The target was a Rap1a/Tai family immunity protein from Desulfobulbus sp., or possibly one domain of it. Its site was a largely helical surface, with aromatic side chains and small residues in the middle and charges around the rim.

Target sequence: MKFFIVALSLLMASMAHAAENREFHVKNAEGLVEICGVSKEDPQYEKAKAFCHGYLVGAYQYYNATVEEKDRFICSSNQNISLSEVTNSFVAWAKRHPEYMKDQAADTLFRYLGEKYPCGSGK

Starting binder, an 80-residue miniprotein: DDDDDDLSEEERYLELAYYAAAELLKKGIENYTEEKIRKALKKYVPPDVPEDEIEDLVEAMKIFIEGYQAFLKAAKSRNQ

Backbone model:
């Protein structure tokens, strides 16, 4: 009985240590959503939020540098939106679209941004 | 009641830290040292912010940069 409890504790500590030492990994959209949607009660909340914001900015700056003006599909020039608002909206949207979770994170992120901030309204 | 409740003082400083990090990244700084991060932060935060809060902001900026670089690495690998 007592040996069983000790062995279980060592296993739990090993798993917790491995999870705590693993840096943030973005394998697919599900991975990004998990990082961006970490609960405020999680001790990694501030770190996960910072990582998520960096990923979003990196993606958007890459888009701005590589997508020619005629092919642009994300238009946000008239909006003052914080990274926290984009993050929370993305997570909520992604949870309504489980069919995208196995796709590449960047593809799912750009799909959200194009849907949320479409071009062609004309101003 | 609608005043500072929308943005806590900590949230305000964190958003300023992200702007500072974005400036560092636009300049293409290859070596992101704590000294460079702290120097950039001190341009945006009030001079009376406690050092403990500065250290928290420095850590947040380091991890923000890691997220930015994680996207770029993934984008580069996709071309392979």
């Amino acid at each position: 009985m007592k040996f069983f409890i000790v062995a279980l504790s060592l296993l739990m500590a090993s798993m917790a240590h491995a999870a705590e030492n693993r840096e943030f990994h973005v394998k697919n959209a599900e991975g990004l959503v998990e990082i961006c949607g970490v609960s405020k009660e999680d001790p990694q909340y501030e770190k996960a939020k910072a990582f998520c914001h960096g990923y979003l900015v990196g993606a958007y700056q890459y888009y701005n540098a590589t997508v020619e003006e005629k092919d642009r599909f994300i238009c946000s020039s008239n909006q003052n939106i914080s990274l926290s608002e984009v993050t929370n909206s993305f997570v909520a949207w992604a949870k309504r679209h489980p069919e995208y979770m196995k796709d590449q994170a960047a593809d799912t992120l750009f799909r959200y941004l194009g849907e949320k901030y479409p071009c062609g309204s004309g101003k | 009641d609608d005043d500072d409740d929308d943005l806590s003082e900590e949230e305000r400083y964190l958003e300023l830290a992200y702007y500072a990090a974005a400036e560092l990244l636009k300049k293409g700084i290859e070596n992101y040292t704590e000294e460079k991060i702290r120097k950039a932060l001190k341009k945006y935060v009030p001079p009376d912010v406690p050092e403990d809060e500065i250290e928290d902001l420095v850590e947040a900026m380091k991890i923000f940069i890691e997220g930015y670089q994680a996207f770029l690495k993934a984008a580069k690998s996709r071309n392979q």

All structures and changes in binding came from a computational model that assessed predicted interfaces, and none was measured. The binder initially laid helix 3 across target A50 to Y62, with helix 1 alongside. Each step modified the template, meaning the best design so far.

The first step, E30R, left predicted affinity essentially unchanged. Neither side chain made a lasting target contact from this binder loop, which probably explains why reversing the charge mattered so little.

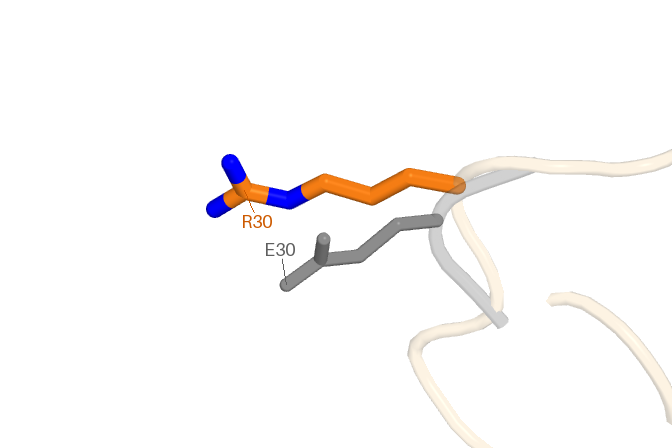
E30R, with the old binder overlaid on the new pose, shows the old side chain in gray and the new in orange, while target residues, blue in close-ups, are too distant to appear. Each close-up shows one of several predicted models, with close polar atoms joined by dashes; the text follows the consensus of the predictions, so the two can differ.

L14V, E15L and R78K together were predicted to destabilize the complex severely, and left no reliable pose. In helix 1, L14 and E15 had only grazed target E46 and S82. In helix 3, R78 had hydrogen-bonded to target Q104 and formed a salt bridge with D107. Lysine keeps the charge but lacks arginine's broad hydrogen-bonding group, although any of the substitutions could have been responsible.

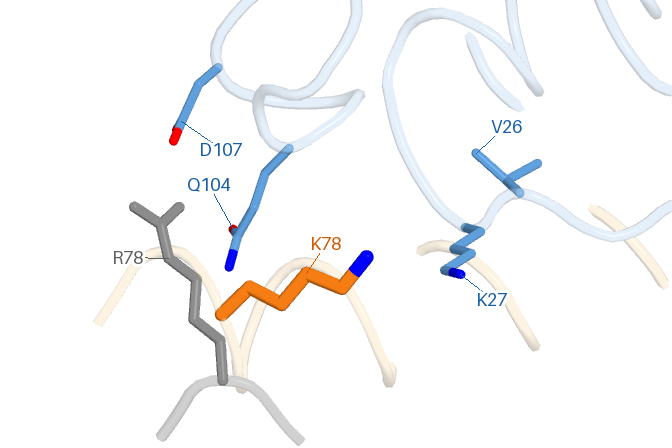
R78K, overlaid on the earlier pose, is shown with target V26, K27, Q104 and D107.

With F64T and G67F in helix 3, the modelled interface deteriorated sharply, and the binder could not be placed with confidence. F64 had rested on target H53, G54 and V57, while G67 lay just against F51, G54 and Y55. The pair plausibly removed a useful ring and added another where there was little room.

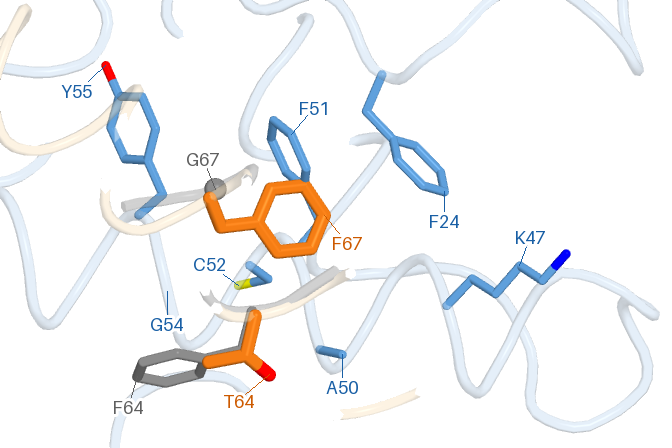
F64T and G67F, overlaid on the earlier pose, are shown near target A50, F51, G54 and Y55.

F64H alone also gave far lower predicted affinity and no dependable pose. Histidine is aromatic, but smaller and more polar than phenylalanine. The patch around target G54 and V57 therefore seemed to need a hydrophobic cover.

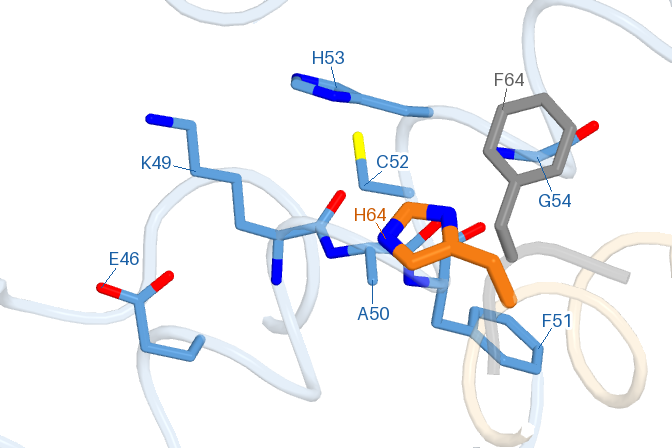
F64H, overlaid on the earlier pose, is shown near target A50, H53 and G54.

A60I was predicted to stabilize the complex and joined the template. The alanine in helix 3 had scarcely reached target A50, whereas isoleucine packed against E46 and K47. Charged residues have nonpolar stems, and the larger side chain probably gained by covering them.

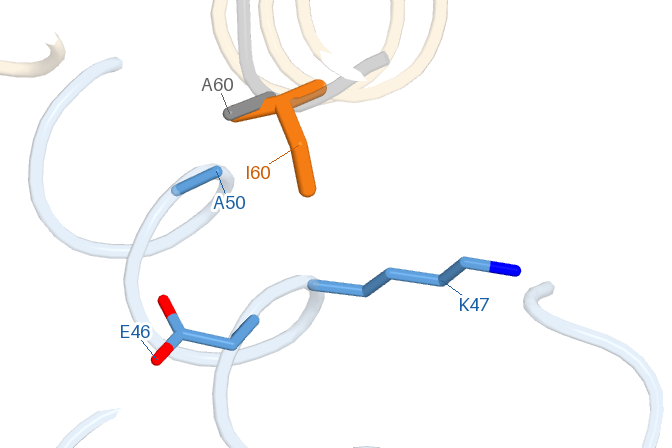
A60I is shown with target E46, K47 and A50.

The combination of E10A, I63Y and A70Y made no appreciable difference to predicted affinity and was not kept. Binder position 10 had no stable contact in either form. Y63 retained the isoleucine's contacts with target F24 and K47 but lost A50 and F51. Y70 kept F51, gave up Y55, and reached H25 and V26, hydrogen-bonding to the V26 backbone. Gains and losses may have cancelled.

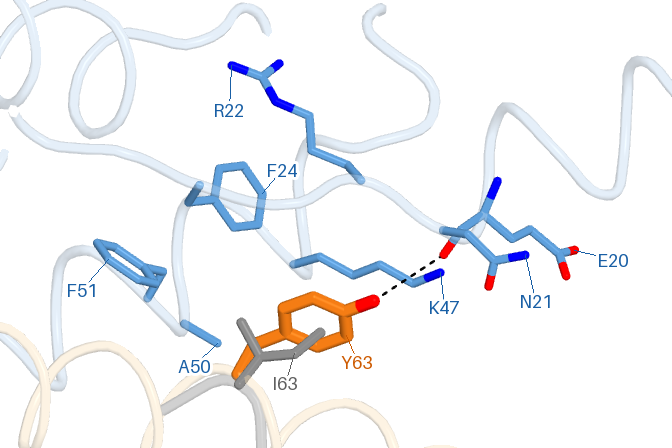
I63Y is shown near target R22, F24, K47, A50 and F51.

After A74Y, the modelled interface was about as good as before, so alanine stayed. It had only brushed target Y55 and Q104, while tyrosine packed against Q104 and A106 and hydrogen-bonded to D107. These additions brought no evident benefit, perhaps because polar groups at the rim must shed water to pair up.

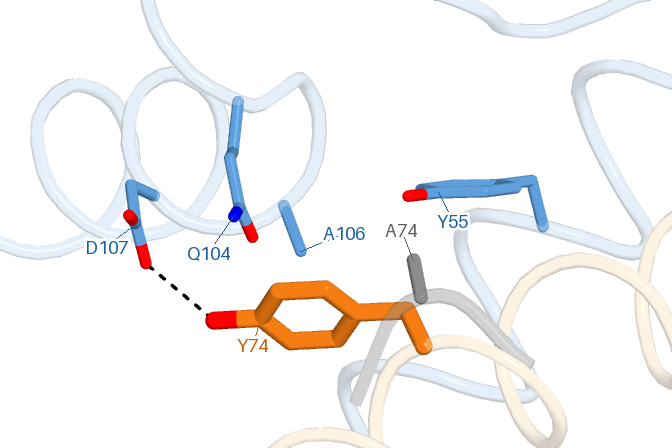
A74Y is shown with target Y55, Q104, A106 and D107.

F71L neither raised nor lowered predicted affinity noticeably, and the template kept phenylalanine. Its ring sat among target Y55, G58, A59, Y62, A106 and F110. Leucine no longer reached Y62 or F110, but binder L72 now leaned on Y62, possibly compensating. This hydrophobic hollow evidently tolerated a smaller occupant.

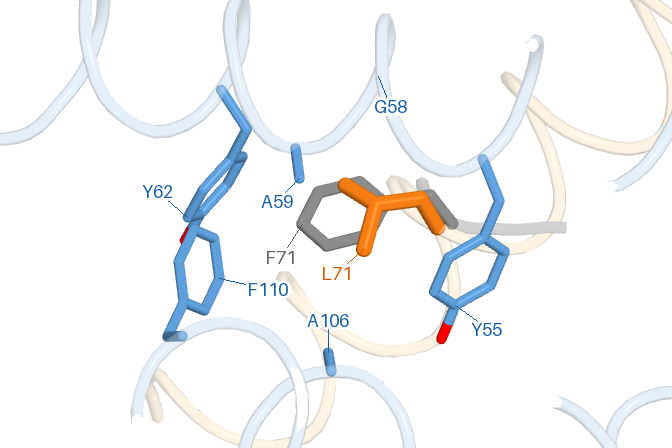
F71L is shown with target Y55, G58, A59, Y62, A106 and F110.

L16I was likewise predicted to be neutral and was set aside. Neither isomer engaged the target from this position in helix 1, and a contact gained between binder Y18 and target L83 made no apparent difference.

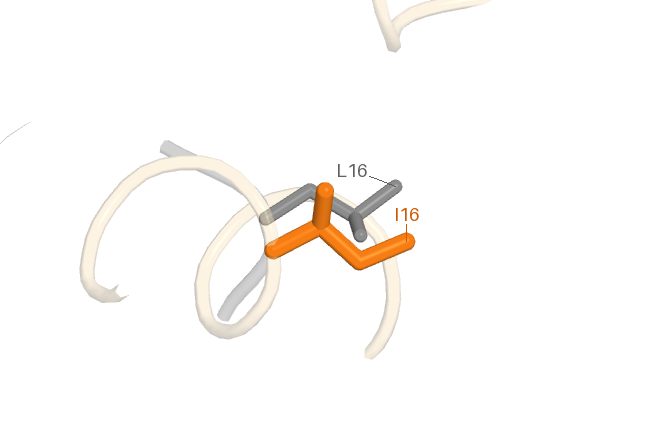
L16I is shown with no target residue near enough to draw.

E11I was predicted to destabilize the complex greatly. The glutamate in helix 1 had held no consistent contact, whereas isoleucine packed against target A50 and the binder shifted its pose. The new hydrophobic contact may have drawn the binder into a poorer arrangement.

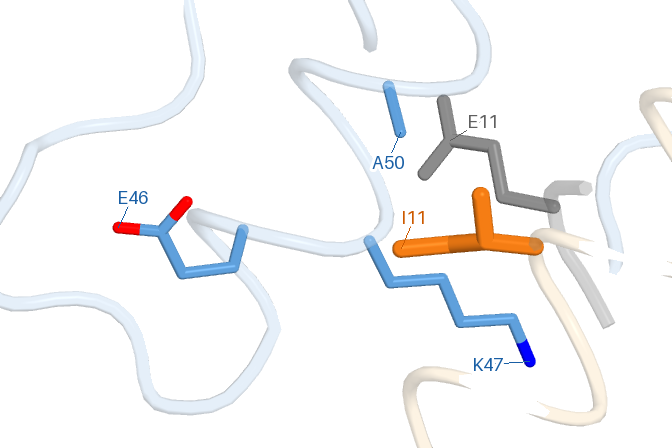
E11I, with the old binder overlaid on the new pose, is shown with target E46, K47 and A50.

With Y18D and L72I, the modelled interface improved, and both were carried forward. Y18 had packed against target A50 and H53; aspartate instead hydrogen-bonded to H53 and lay against H53 and L83. I72 lightly touched G58 and Y62, where leucine had made no lasting contact. Elsewhere, binder E11 gained a salt bridge with target K40, L14 met E46, and R78 hydrogen-bonded to Q104, while I63 lost A50. A short polar partner for the histidine may have let helix 1 settle, but neither substitution was tested alone.

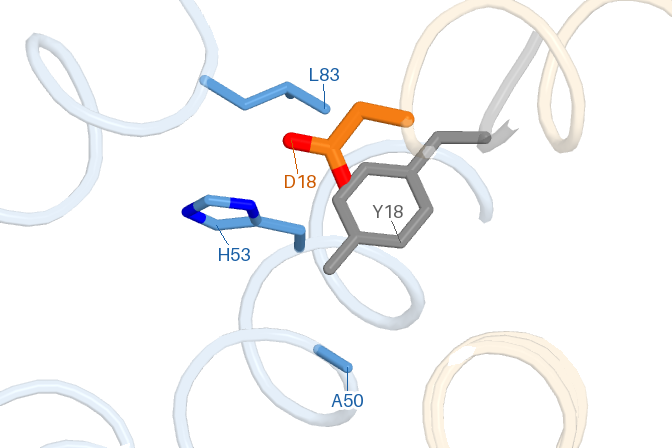
Y18D is shown with target A50, H53 and L83.

E66A lowered predicted affinity and was discarded. Both side chains packed against target F51 from helix 3, and binder I60 and I63 even gained contacts with K47 and A50. The contacts did not explain this loss.

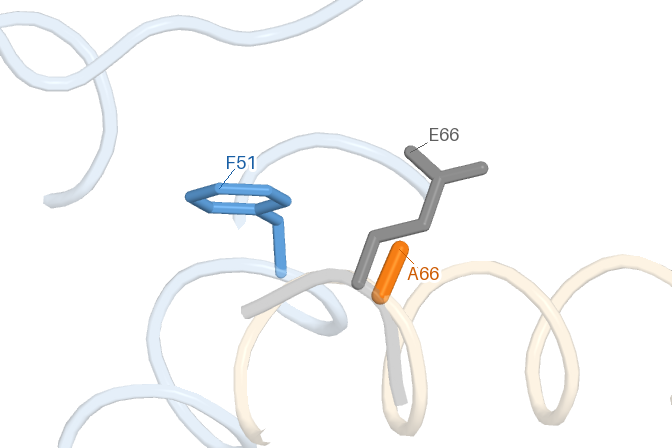
E66A is shown with target F51.

For L14E, L25R and R78E together, predicted affinity was much lower. Binder position 14 left target E46 for H53 and a hydrogen bond with S84, while R25 packed against Q61, which leucine had only skimmed. E78 lost the arginine's hydrogen bond to Q104 and its salt bridge with D107. The binder's E11 also parted from target K40, and its D18 from H53. Placing an acid near D107 was a plausible cost, but so was the rearrangement along helix 1.

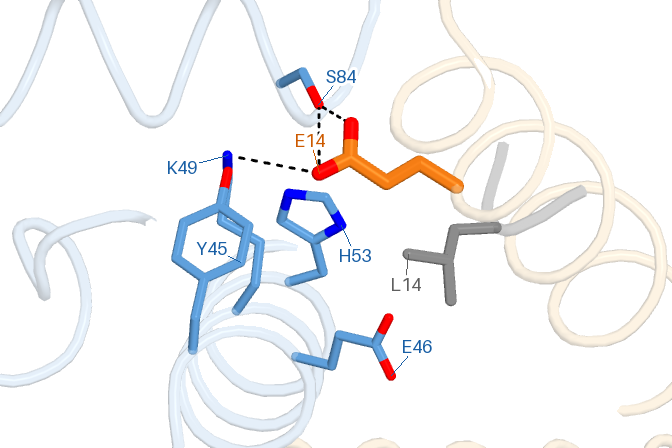
L14E is shown with target Y45, E46, K49, H53 and S84.

The modelled interface deteriorated with L25M, F64L and R78S, which were also dropped. M25 added packing against target V57 and Q61, and binder L14 moved from E46 to K49 and A50. L64 still covered A50, H53 and G54 but fell short of V57, and S78 lost the links to Q104 and D107. Either shortened side chain could have outweighed the methionine's contribution.

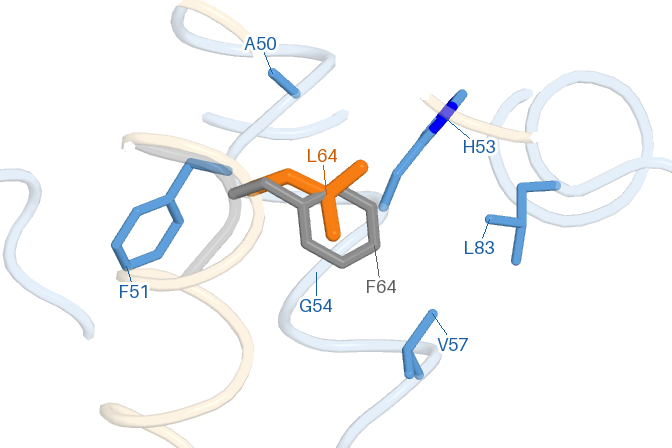
F64L is shown near target A50, H53, G54, V57 and L83.

Y68H was predicted to destabilize the complex, so tyrosine remained in helix 3. Histidine preserved the packing against target G54, V57 and G58 and the hydrogen bond to Q61, but lost the packing against Q61 and a backbone hydrogen bond with G54. Binder R78 also lost its hydrogen bond to Q104, and E10 came near the like-charged target E46. Glycines leave a helix surface open, and the larger ring probably covered it better.

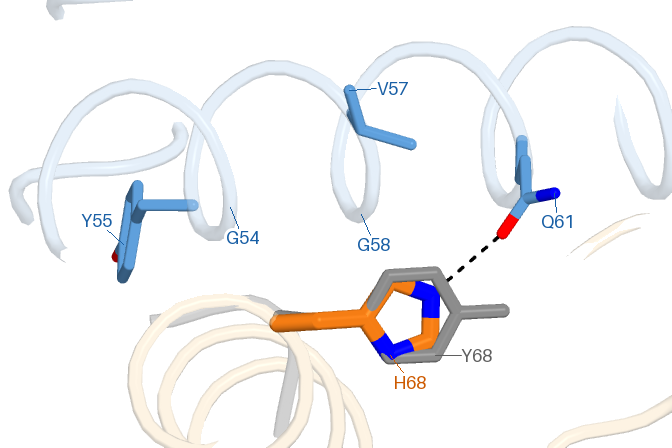
Y68H is shown with target G54, Y55, V57, G58 and Q61.

A22I, E53D and I63Y together gave higher predicted affinity and became the new template. In helix 1, I22 packed against target V57, where alanine had merely grazed Q61. Binder position 53 stayed clear of the target. Y63 held F24 and K47 but gave up F51, as did binder A70, while L14 gained K49 and I60 gained K47. Since I63Y had earlier belonged to a neutral combination, the added cover on V57 was an attractive explanation, though an unproven one.

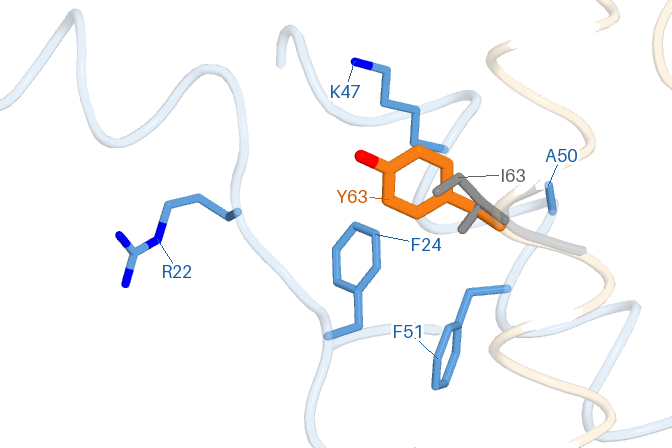
I63Y is shown with target R22, F24, K47, A50 and F51.

This design was the best overall, with a confidently modelled interface and far higher predicted affinity than the start. It carried Y18D, A22I, E53D, A60I, I63Y and L72I.

Final sequence: DDDDDDLSEEERYLELADYAAIELLKKGIENYTEEKIRKALKKYVPPDVPEDDIEDLVEIMKYFIEGYQAFIKAAKSRNQ

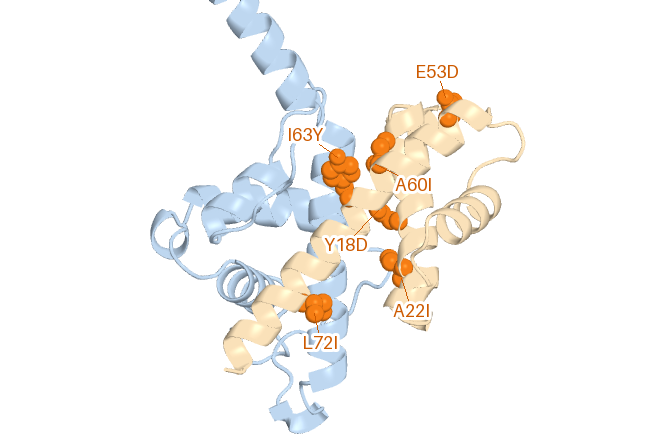
The final complex is shown with the target in pale blue, the binder in pale orange and the changed side chains as orange spheres.

The predictions favored large rings from binder helix 3 over the target's central helix: phenylalanine at 64 on H53, G54 and V57, and tyrosine at 68 on G54, G58 and Q61. Binder position 71 accepted phenylalanine or leucine in the hollow by Y55 and A106. Isoleucine at 60, against target E46 and K47, was the only gain traced to a single substitution, and glutamate was preferred to alanine at 66.

With less certainty, the predictions favored binder I22 on target V57, D18 beside H53 and R78 paired with D107, while position 63 accepted isoleucine or tyrosine against F24 and K47. They argued against histidine at binder 64 or 68, against isoleucine in place of E11, which ended up paired with target K40, and more tentatively against bulk at 67. Extra contacts at the rim did not by themselves ensure a better modelled interface.